Client: The target is the phosphotyrosine protein phosphatase I domain-containing protein from Halobacteriovorax.
Target sequence: MKKILFVCLGNICRSPVAEASFRKKVEERGLLDKVLIDSAGISAAHSGEFVDHRMVEHAKARGLDLSELRSRKFSEEDMLHFDYIVAMDKSNMKSIRSLDTNDDLENKLSIITQYCSRHSEVEVPDPYIGEGEGFDKVLNILEDATEGFLNSIESELKE
Starting binder: MSKEERLIKLYIEEAEKILRKYGFKVSNVEVVEKEVEEVDEDLVFLFLKLLVELNGELKLVTADAAAYKEEDGEWEIDVEDLMISDPEDLNSQ
Every structure and every outcome discussed here comes from computation; nothing has been measured in a lab.

Client: Taking the starting binder as the reference, does the triple mutant Y22L, Y68E, E80V reduce binding to the target?

Consultant: Yes, it is predicted to reduce it greatly, so the reference stays. There, Tyr22 on helix 1 packs against the target's Ile129. Tyr68 on strand 3 hydrogen-bonds to the target's Ser91 and Ser95 and packs on Lys94. Glu80 on strand 4 forms a salt bridge with the target's Arg14. The mutant yields no docking the model trusts, so there are no new contacts to read. Oily Val80 among polar neighbours may be part of the problem, but the three mutations can't be separated.

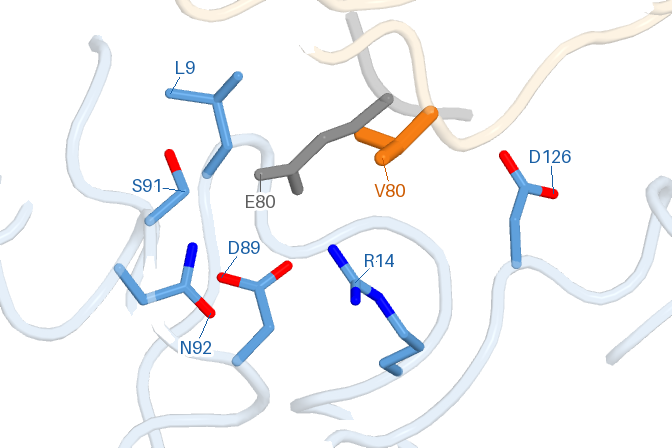
Close-up of E80V, with the old side chain in gray, the new one in orange and target residues, including Arg14, Asp89 and Ser91, in blue. Throughout, dashed lines are the polar contacts of just the one model drawn; the discussion ignores those that don't recur across predictions.

Client: Is E35Q, A66L, E80M, M83L something I'd regret ordering, binding-wise?

Consultant: Probably; binding is predicted to get much worse, and the reference is unchanged. Glu35 on strand 1 only grazes the target's Ala45, and Ala66 on strand 3 only skims Leu9, Ser91 and Ser95. Met83 on strand 5 does more, packing on Asp52 and Tyr128, while Glu80 holds Arg14. Again the model finds no reliable placement for the mutant. Methionine can't replace Glu80's charge, which may contribute, but four mutations arrive together and none can be singled out.

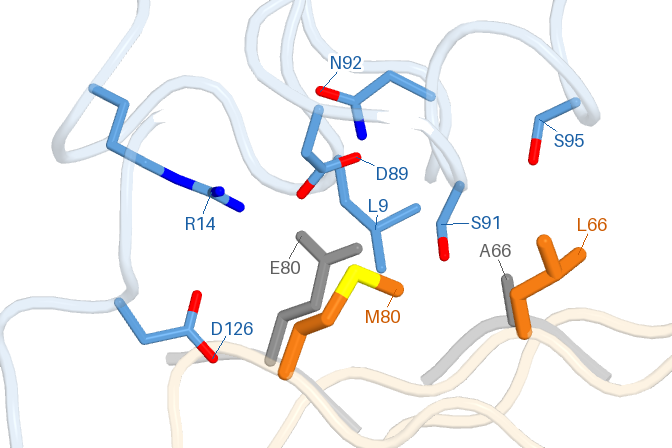
Close-up of E80M and A66L, with target residues including Leu9, Arg14, Ser91 and Ser95.

Client: If we swap in the E35F variant, does the binder hold onto the target any differently?

Consultant: Yes, it is predicted to hold on better, and it becomes the new reference. Glu35 has little to do at the interface beyond a light touch on the target's Ala45. Phe35 packs on both Ala44 and Ala45. Elsewhere, the binder's Ile84 gains packing on the target's Ile129. The likely reason is that an oily aromatic ring suits a pair of alanines better than a charged side chain does. This is a single mutation, so the gain belongs to it.

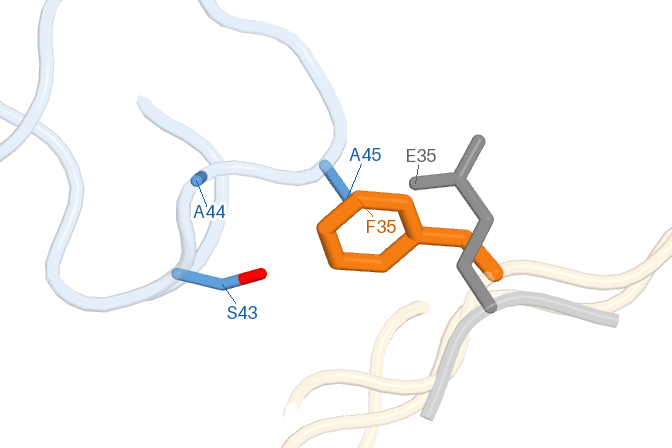
Close-up of E35F, with target residues Ser43, Ala44 and Ala45.

Client: I'm tempted to drop F45Y, F47H, L82M from the panel. Would that mean missing a better binder?

Consultant: No, drop it; binding is predicted to decline sharply, and the E35F design remains the reference. On strand 2, Phe45 packs on the target's Leu9, Ile42 and Ser43; Tyr45 keeps the last two but loses Leu9. His47 still packs on Ala45 and His46, as Phe47 does, and adds a hydrogen bond to His46. In the loop after strand 4, Leu82 packs on Ile129, whereas Met82 makes only light contacts. The binder's Leu43 also loses Leu99. Weaker oily packing probably outweighs the new hydrogen bond, though no single mutation can be blamed.

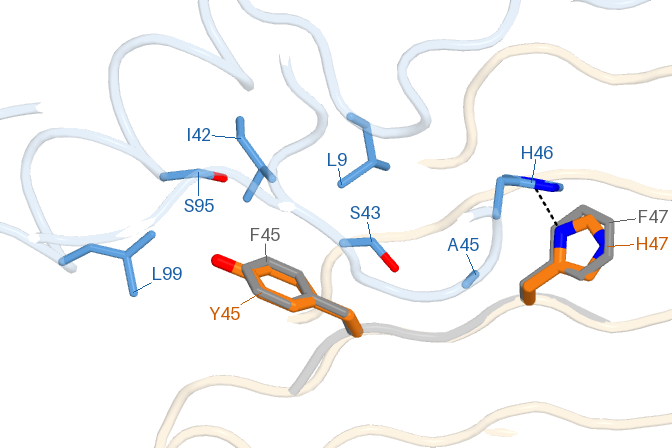
Close-up of F45Y and F47H, with target residues including Leu9, Ile42, Ser43 and His46.

Client: I'm worried E80F might wreck binding. Should I be?

Consultant: Yes, binding is predicted to worsen a great deal, so the reference stays. Glu80 has a salt bridge with the target's Arg14, hydrogen bonds to Ser91 and Asn92, and packing on Leu9, despite sitting near the like-charged Asp89 and Asp126. Phe80 still packs on Leu9, and on Asp89 and Ser91, but the salt bridge and both hydrogen bonds are gone. A large oily ring is probably a poor match for such a polar, charged patch. Here the mutation is alone, so the loss is its own.

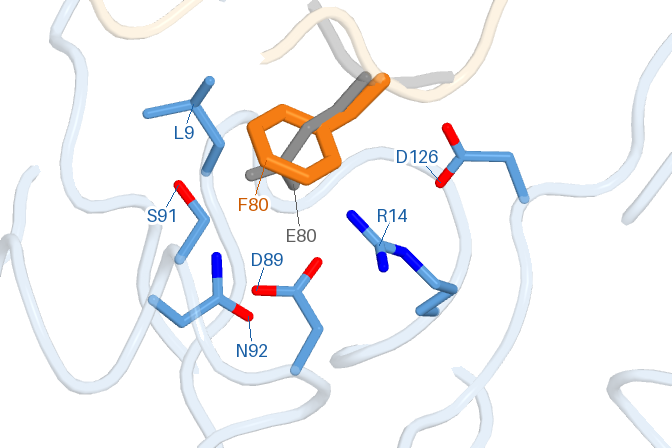
Close-up of E80F, with target residues including Leu9, Arg14, Asp89, Ser91 and Asn92.

Client: Is D81P likely to be harmful to binding?

Consultant: Yes, likely harmful, by a clear margin in the predictions, and it is not carried forward. Asp81, in the loop after strand 4, forms a salt bridge with the target's Arg14, and its backbone hydrogen-bonds to Asp126. Pro81 loses both and packs on Val124 instead. Next door, Glu80 loses its hydrogen bond to Ser91. Proline's ring restricts the backbone, which probably explains the lost backbone hydrogen bond.

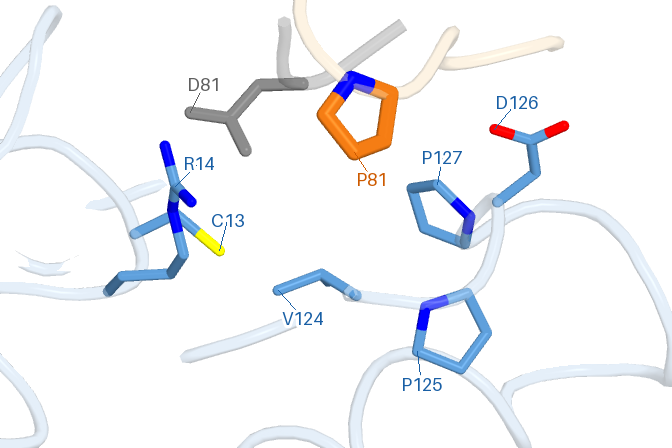
Close-up of D81P, with target residues including Arg14, Val124 and Asp126.

Client: Does F45L reduce binding to the target?

Consultant: Yes, it is predicted to reduce it, plainly though not drastically, and the reference holds its place. Leu45 still packs on the target's Ile42 and Ser43 but no longer reaches Leu9. The binder's Glu37, on strand 1, also loses its hydrogen bond to the backbone of Ala44. Leucine is oily but smaller than phenylalanine and has no ring, so it probably covers less of this surface.

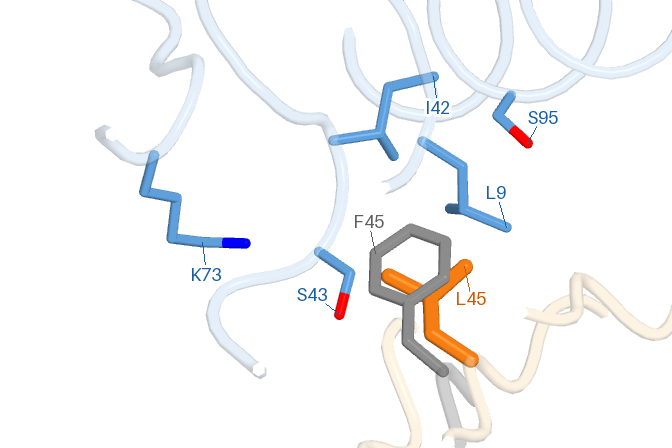
Close-up of F45L, with target residues including Leu9, Ile42 and Ser43.

Client: Is F45P, at the same position, something I'd regret ordering?

Consultant: Probably; binding is predicted to get worse, and the reference doesn't change. Pro45 keeps only the packing on the target's Ser43, giving up Leu9 and Ile42. The binder's Leu43 picks up Ser95, but Glu80 loses its hydrogen bond to Ser91. As with leucine, a smaller side chain likely leaves part of the surface uncovered.

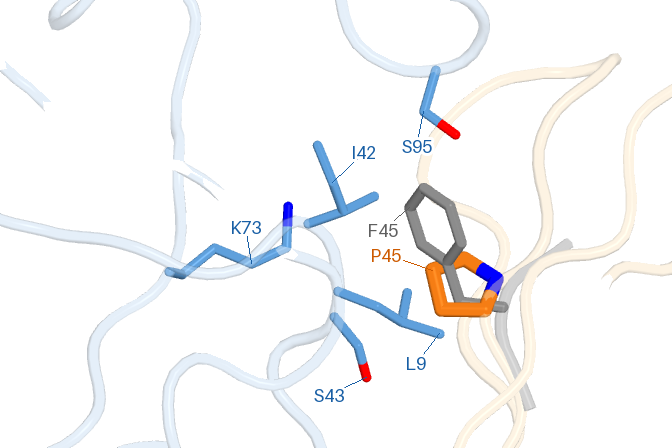
Close-up of F45P, with target residues including Leu9, Ile42, Ser43 and Ser95.

Client: If we swap in the F47A, Y68F, E80D variant, does the binder hold onto the target any differently?

Consultant: Not really; it is predicted to bind about the same, so the reference stays. Ala47 gives up Phe47's packing on the target's His46 and only brushes Ala45. Phe68 keeps Tyr68's packing on Lys94 and adds Ser95. Asp80 keeps the salt bridge with Arg14 and the packing on Leu9, but drops the hydrogen bonds to Ser91 and Asn92. Asp80 carries the same charge as glutamate, which may help to preserve binding. Whether the three mutations offset one another or each matters little can't be told.

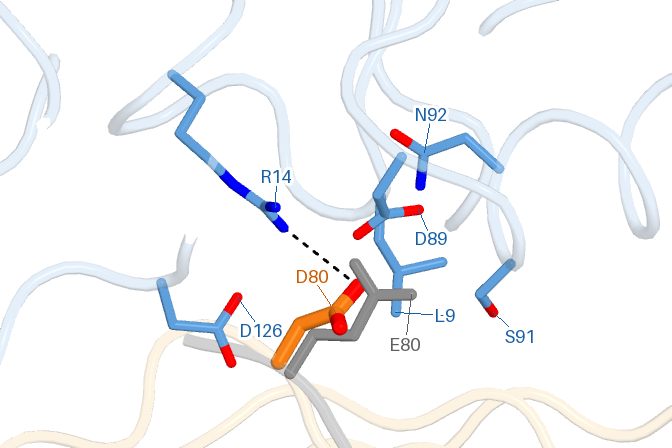
Close-up of E80D, with target residues including Leu9, Arg14, Asp89 and Ser91.

Client: I'm tempted to drop S85G from the panel. Would that mean missing a better binder?

Consultant: No, it is predicted to bind about the same, and the reference is kept. Ser85, on strand 5, has no steady contact with the target, and neither does Gly85. With nothing at the interface to gain or lose, a neutral result is what you'd expect.

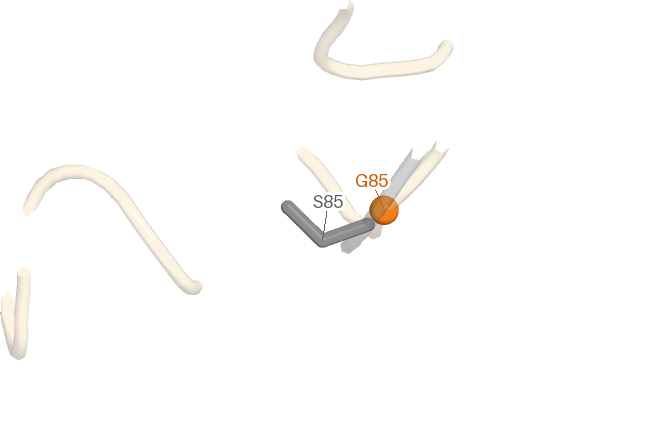
Close-up of S85G, with no target residue near enough to be drawn.

Client: I'm worried E70S, D78S, E80K might wreck binding. Should I be?

Consultant: No, the predictions leave binding about where it was, and the reference is unchanged. Glu70 on strand 3 has a salt bridge with the target's Lys94; Ser70 has no steady contact. On strand 4, Asp78 hydrogen-bonds to Ser91 and packs on it, and Ser78 keeps the hydrogen bond. Lys80 gives up Arg14 but forms a new salt bridge with the target's Glu123 and packs on Asp126. Its positive charge probably finds a welcome among those acidic residues, though the trio's separate effects are unknown.

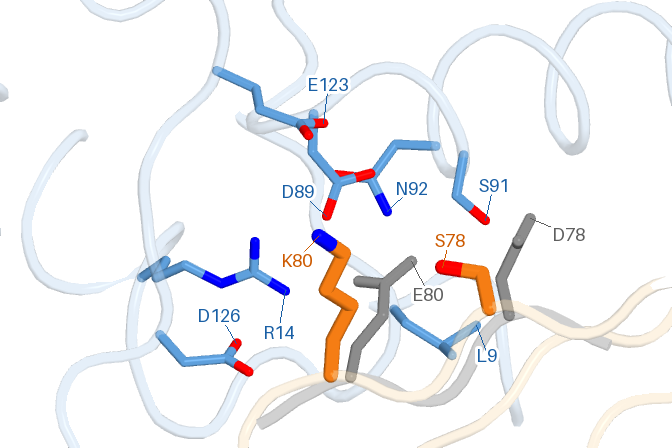
Close-up of E80K and D78S, with target residues including Arg14, Ser91, Glu123 and Asp126.

Client: Is F47P, E70N, E80Y likely to be harmful to binding?

Consultant: Yes, likely very harmful according to the predictions, so the reference stays. It has Phe47 packed on the target's Ala45 and His46, Glu70 paired with Lys94, and Glu80 paired with Arg14. For the mutant, the model can't settle on how the two proteins fit together. Tyr80 is one suspect, since an aromatic ring at that position also did badly in E80F, but Pro47 and Asn70 can't be cleared.

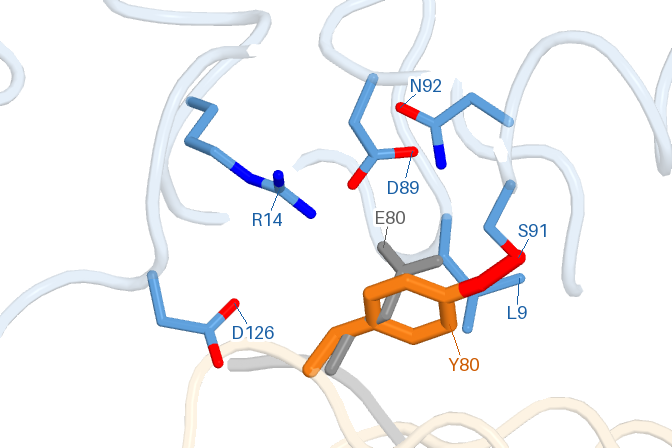
Close-up of E80Y, with target residues including Leu9, Arg14, Asp89 and Asn92.

Client: Does the quadruple mutant Y22W, E37K, A65E, M83K reduce binding to the target?

Consultant: Yes, it is predicted to reduce it severely, and the reference remains. The binder also docks differently. Tyr22 packs on the target's Tyr128 and Ile129, and Met83 on Phe135; Trp22 and Lys83 have no steady contact. Ala65, on strand 3, only grazes Leu9, and Glu65 loses even that. Glu37 has a salt bridge with the target's Lys73 and a hydrogen bond to the backbone of Ala44. Lys37 pairs with the target's Asp38 instead, near like-charged Arg72. Reversing the charge at 37 probably disfavours the original docking, but the other three mutations may contribute.

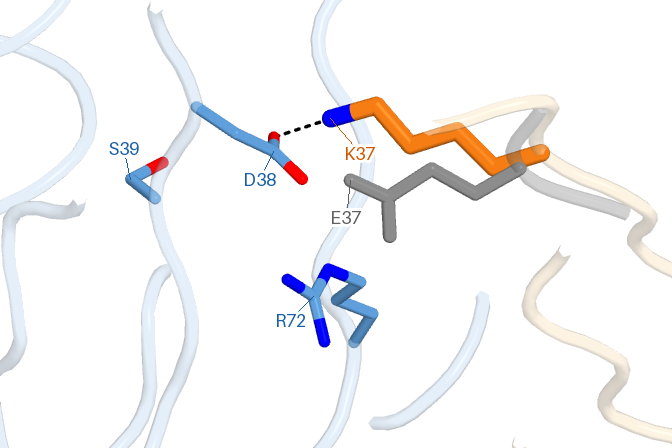
Close-up of E37K, with the old binder laid onto the new pose and target residues Asp38, Ser39 and Arg72.

Client: Is Y22H, Y68F, M83F something I'd regret ordering, binding-wise?

Consultant: No, it is predicted to improve binding, and it becomes the new reference, with E35F still in place. His22 keeps the packing on the target's Ile129 but loses Tyr128. Phe68 packs on Lys94 and also on Ser95. Phe83 leaves Phe135 and packs on Arg54 and Tyr128. An aromatic ring at 83 may suit those two neighbours, but the gain belongs to the set, not to any one mutation.

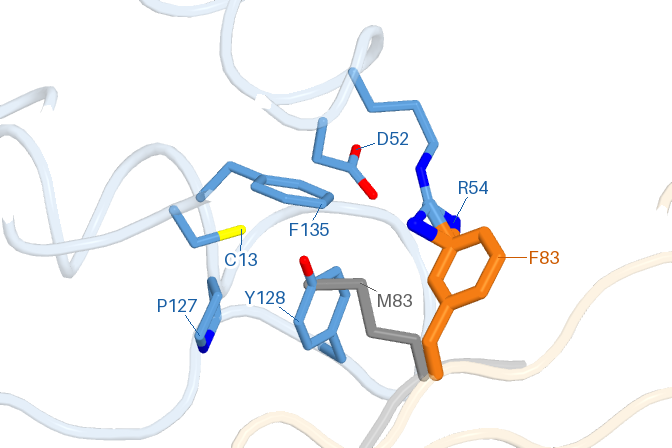
Close-up of M83F, with target residues including Arg54, Tyr128 and Phe135.

Client: If we swap in the E37A, F47V, D64N, L82F variant, does the binder hold onto the target any differently?

Consultant: Yes, it is predicted to lose its hold badly, so the reference stands. Glu37 has its salt bridge with the target's Lys73, and Phe47 packs on Ala45 and His46. Asp64, on strand 3, packs on Leu9 and hydrogen-bonds to His46. Leu82 makes only light contacts. No dependable docking emerges for the mutant. Removing the negative charge that faces Lys73 may hurt, but the four mutations can't be told apart.

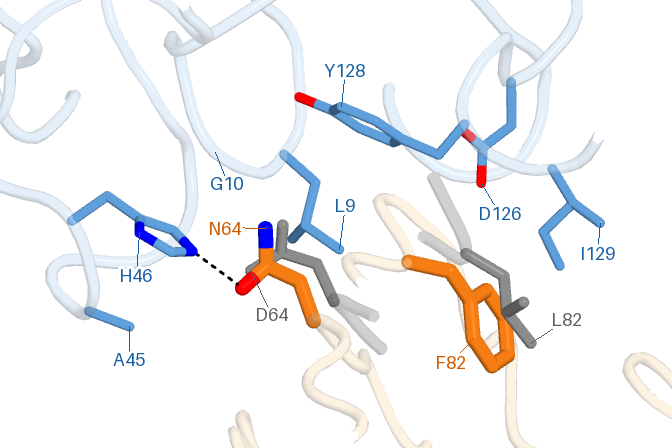
Close-up of D64N and L82F, with target residues including Leu9, His46, Tyr128 and Ile129.

Client: I'm tempted to drop S2T, E33K, I84V, D89E from the panel. Would that mean missing a better binder?

Consultant: Yes, keep it; it is predicted to bind better, and it becomes the new reference. Position 2, in a loop, and position 33, on strand 1, have no steady target contact before or after. Ile84, on strand 5, barely meets the target's Arg54, while Val84 packs on Ile129 and makes a backbone hydrogen bond to Arg54. In another loop, Glu89 just reaches His53, which Asp89 doesn't. The clearest new contacts are at 84, so valine's smaller side chain may fit better there, but the set was never split.

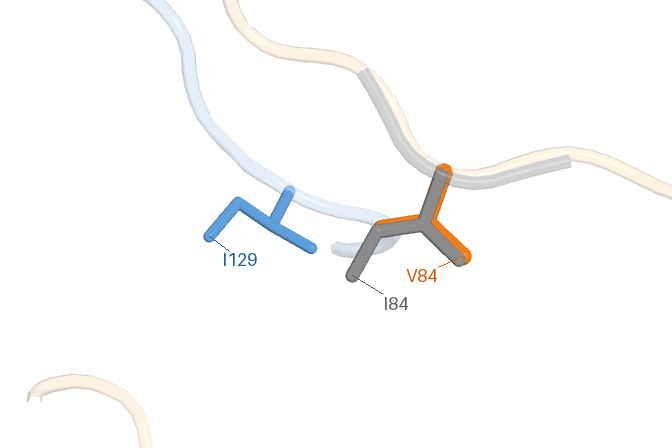
Close-up of I84V, with target residue Ile129.

Client: I'm worried R6E might wreck binding. Should I be?

Consultant: No, it seems to leave predicted binding alone, and the reference is kept. Arg6 is on helix 1 without a steady target contact, and Glu6 has none either. Even a full charge reversal appears to matter little there, probably because the position is away from the interface.

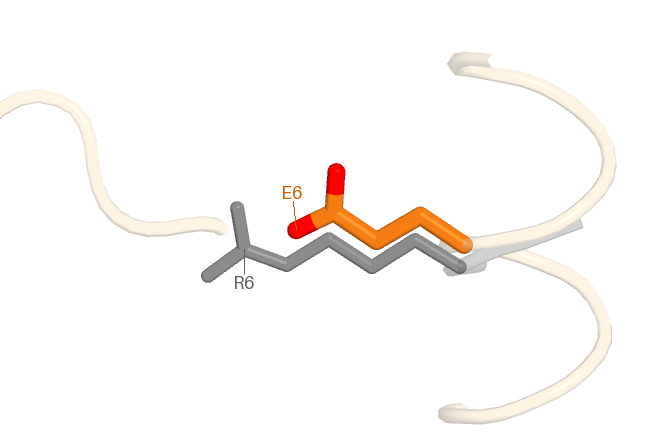
Close-up of R6E, with no target residue near enough to be drawn.

Client: Is D81N likely to be harmful to binding?

Consultant: No, likely neutral in the predictions, so the reference stays. Asn81 loses the salt bridge with the target's Arg14 but keeps the backbone hydrogen bond to Asp126. Around it, Phe83 gains packing on Cys13, while His22 loses Tyr128 and Glu80 loses its hydrogen bond to Ser91. The charge at 81 is probably dispensable as long as the backbone contact survives, which also fits the poorer result for D81P.

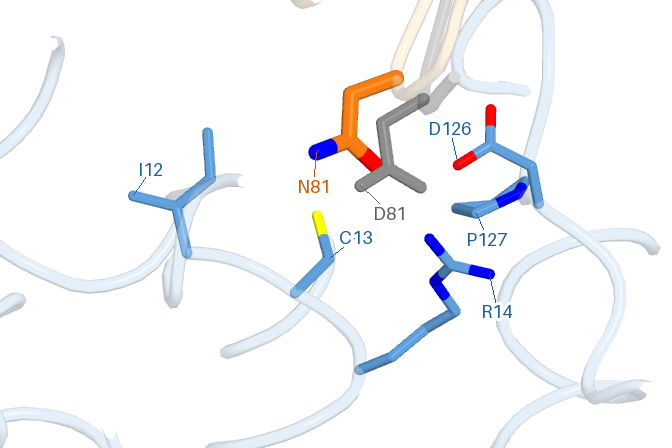
Close-up of D81N, with target residues including Cys13, Arg14 and Asp126.

Client: Which design comes out on top?

Consultant: The current reference, which carries S2T, Y22H, E33K, E35F, Y68F, M83F, I84V and D89E. It is predicted to bind far better than the starting binder.
Final binder: MTKEERLIKLYIEEAEKILRKHGFKVSNVEVVKKFVEEVDEDLVFLFLKLLVELNGELKLVTADAAAFKEEDGEWEIDVEDLFVSDPEELNSQ

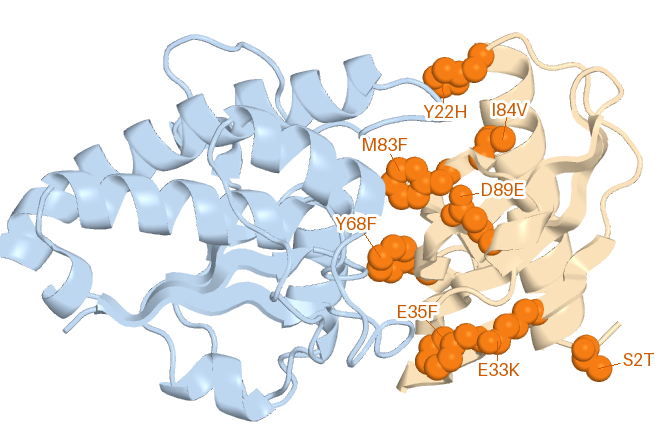
The whole final complex, with the target in pale blue, the binder in pale orange and the side chains that differ from the start as orange spheres.

Client: So what does this target want from a binder?

Consultant: The predictions favor oily, aromatic side chains on strands 1 and 2. Phe35 against Ala44 and Ala45 is the best-supported gain. Phe45 should stay, since leucine and proline each cost binding alone, and tyrosine appeared only in a losing set. Phe47 packs well but looks less critical, as alanine was tolerated in a neutral set.

Client: And the charged positions?

Consultant: Keep position 80 charged. Aspartate and lysine sat in neutral sets, phenylalanine alone was very costly, and valine, methionine and tyrosine appeared only in sets that failed. At 81, protect the backbone hydrogen bond to Asp126: avoid proline, while asparagine is acceptable. Glu37, facing Lys73, is worth keeping, though lysine and alanine were tried there only alongside other mutations. Glu70's salt bridge seems less vital, since serine was tolerated in a neutral set.

Client: What about the rest of the surface?

Consultant: His22, Phe68, Phe83 and Val84 all belong to improved sets and touch the target, so they are sensible choices, but their individual worth is unproven. Positions 6 and 85 make no steady contact and seem free to vary. Above all, the predictions favor matching oily rings to the Leu9, Ile42 and Ala44 to Ala45 surface, and keeping them away from the polar patch around Arg14, Ser91 and Asn92.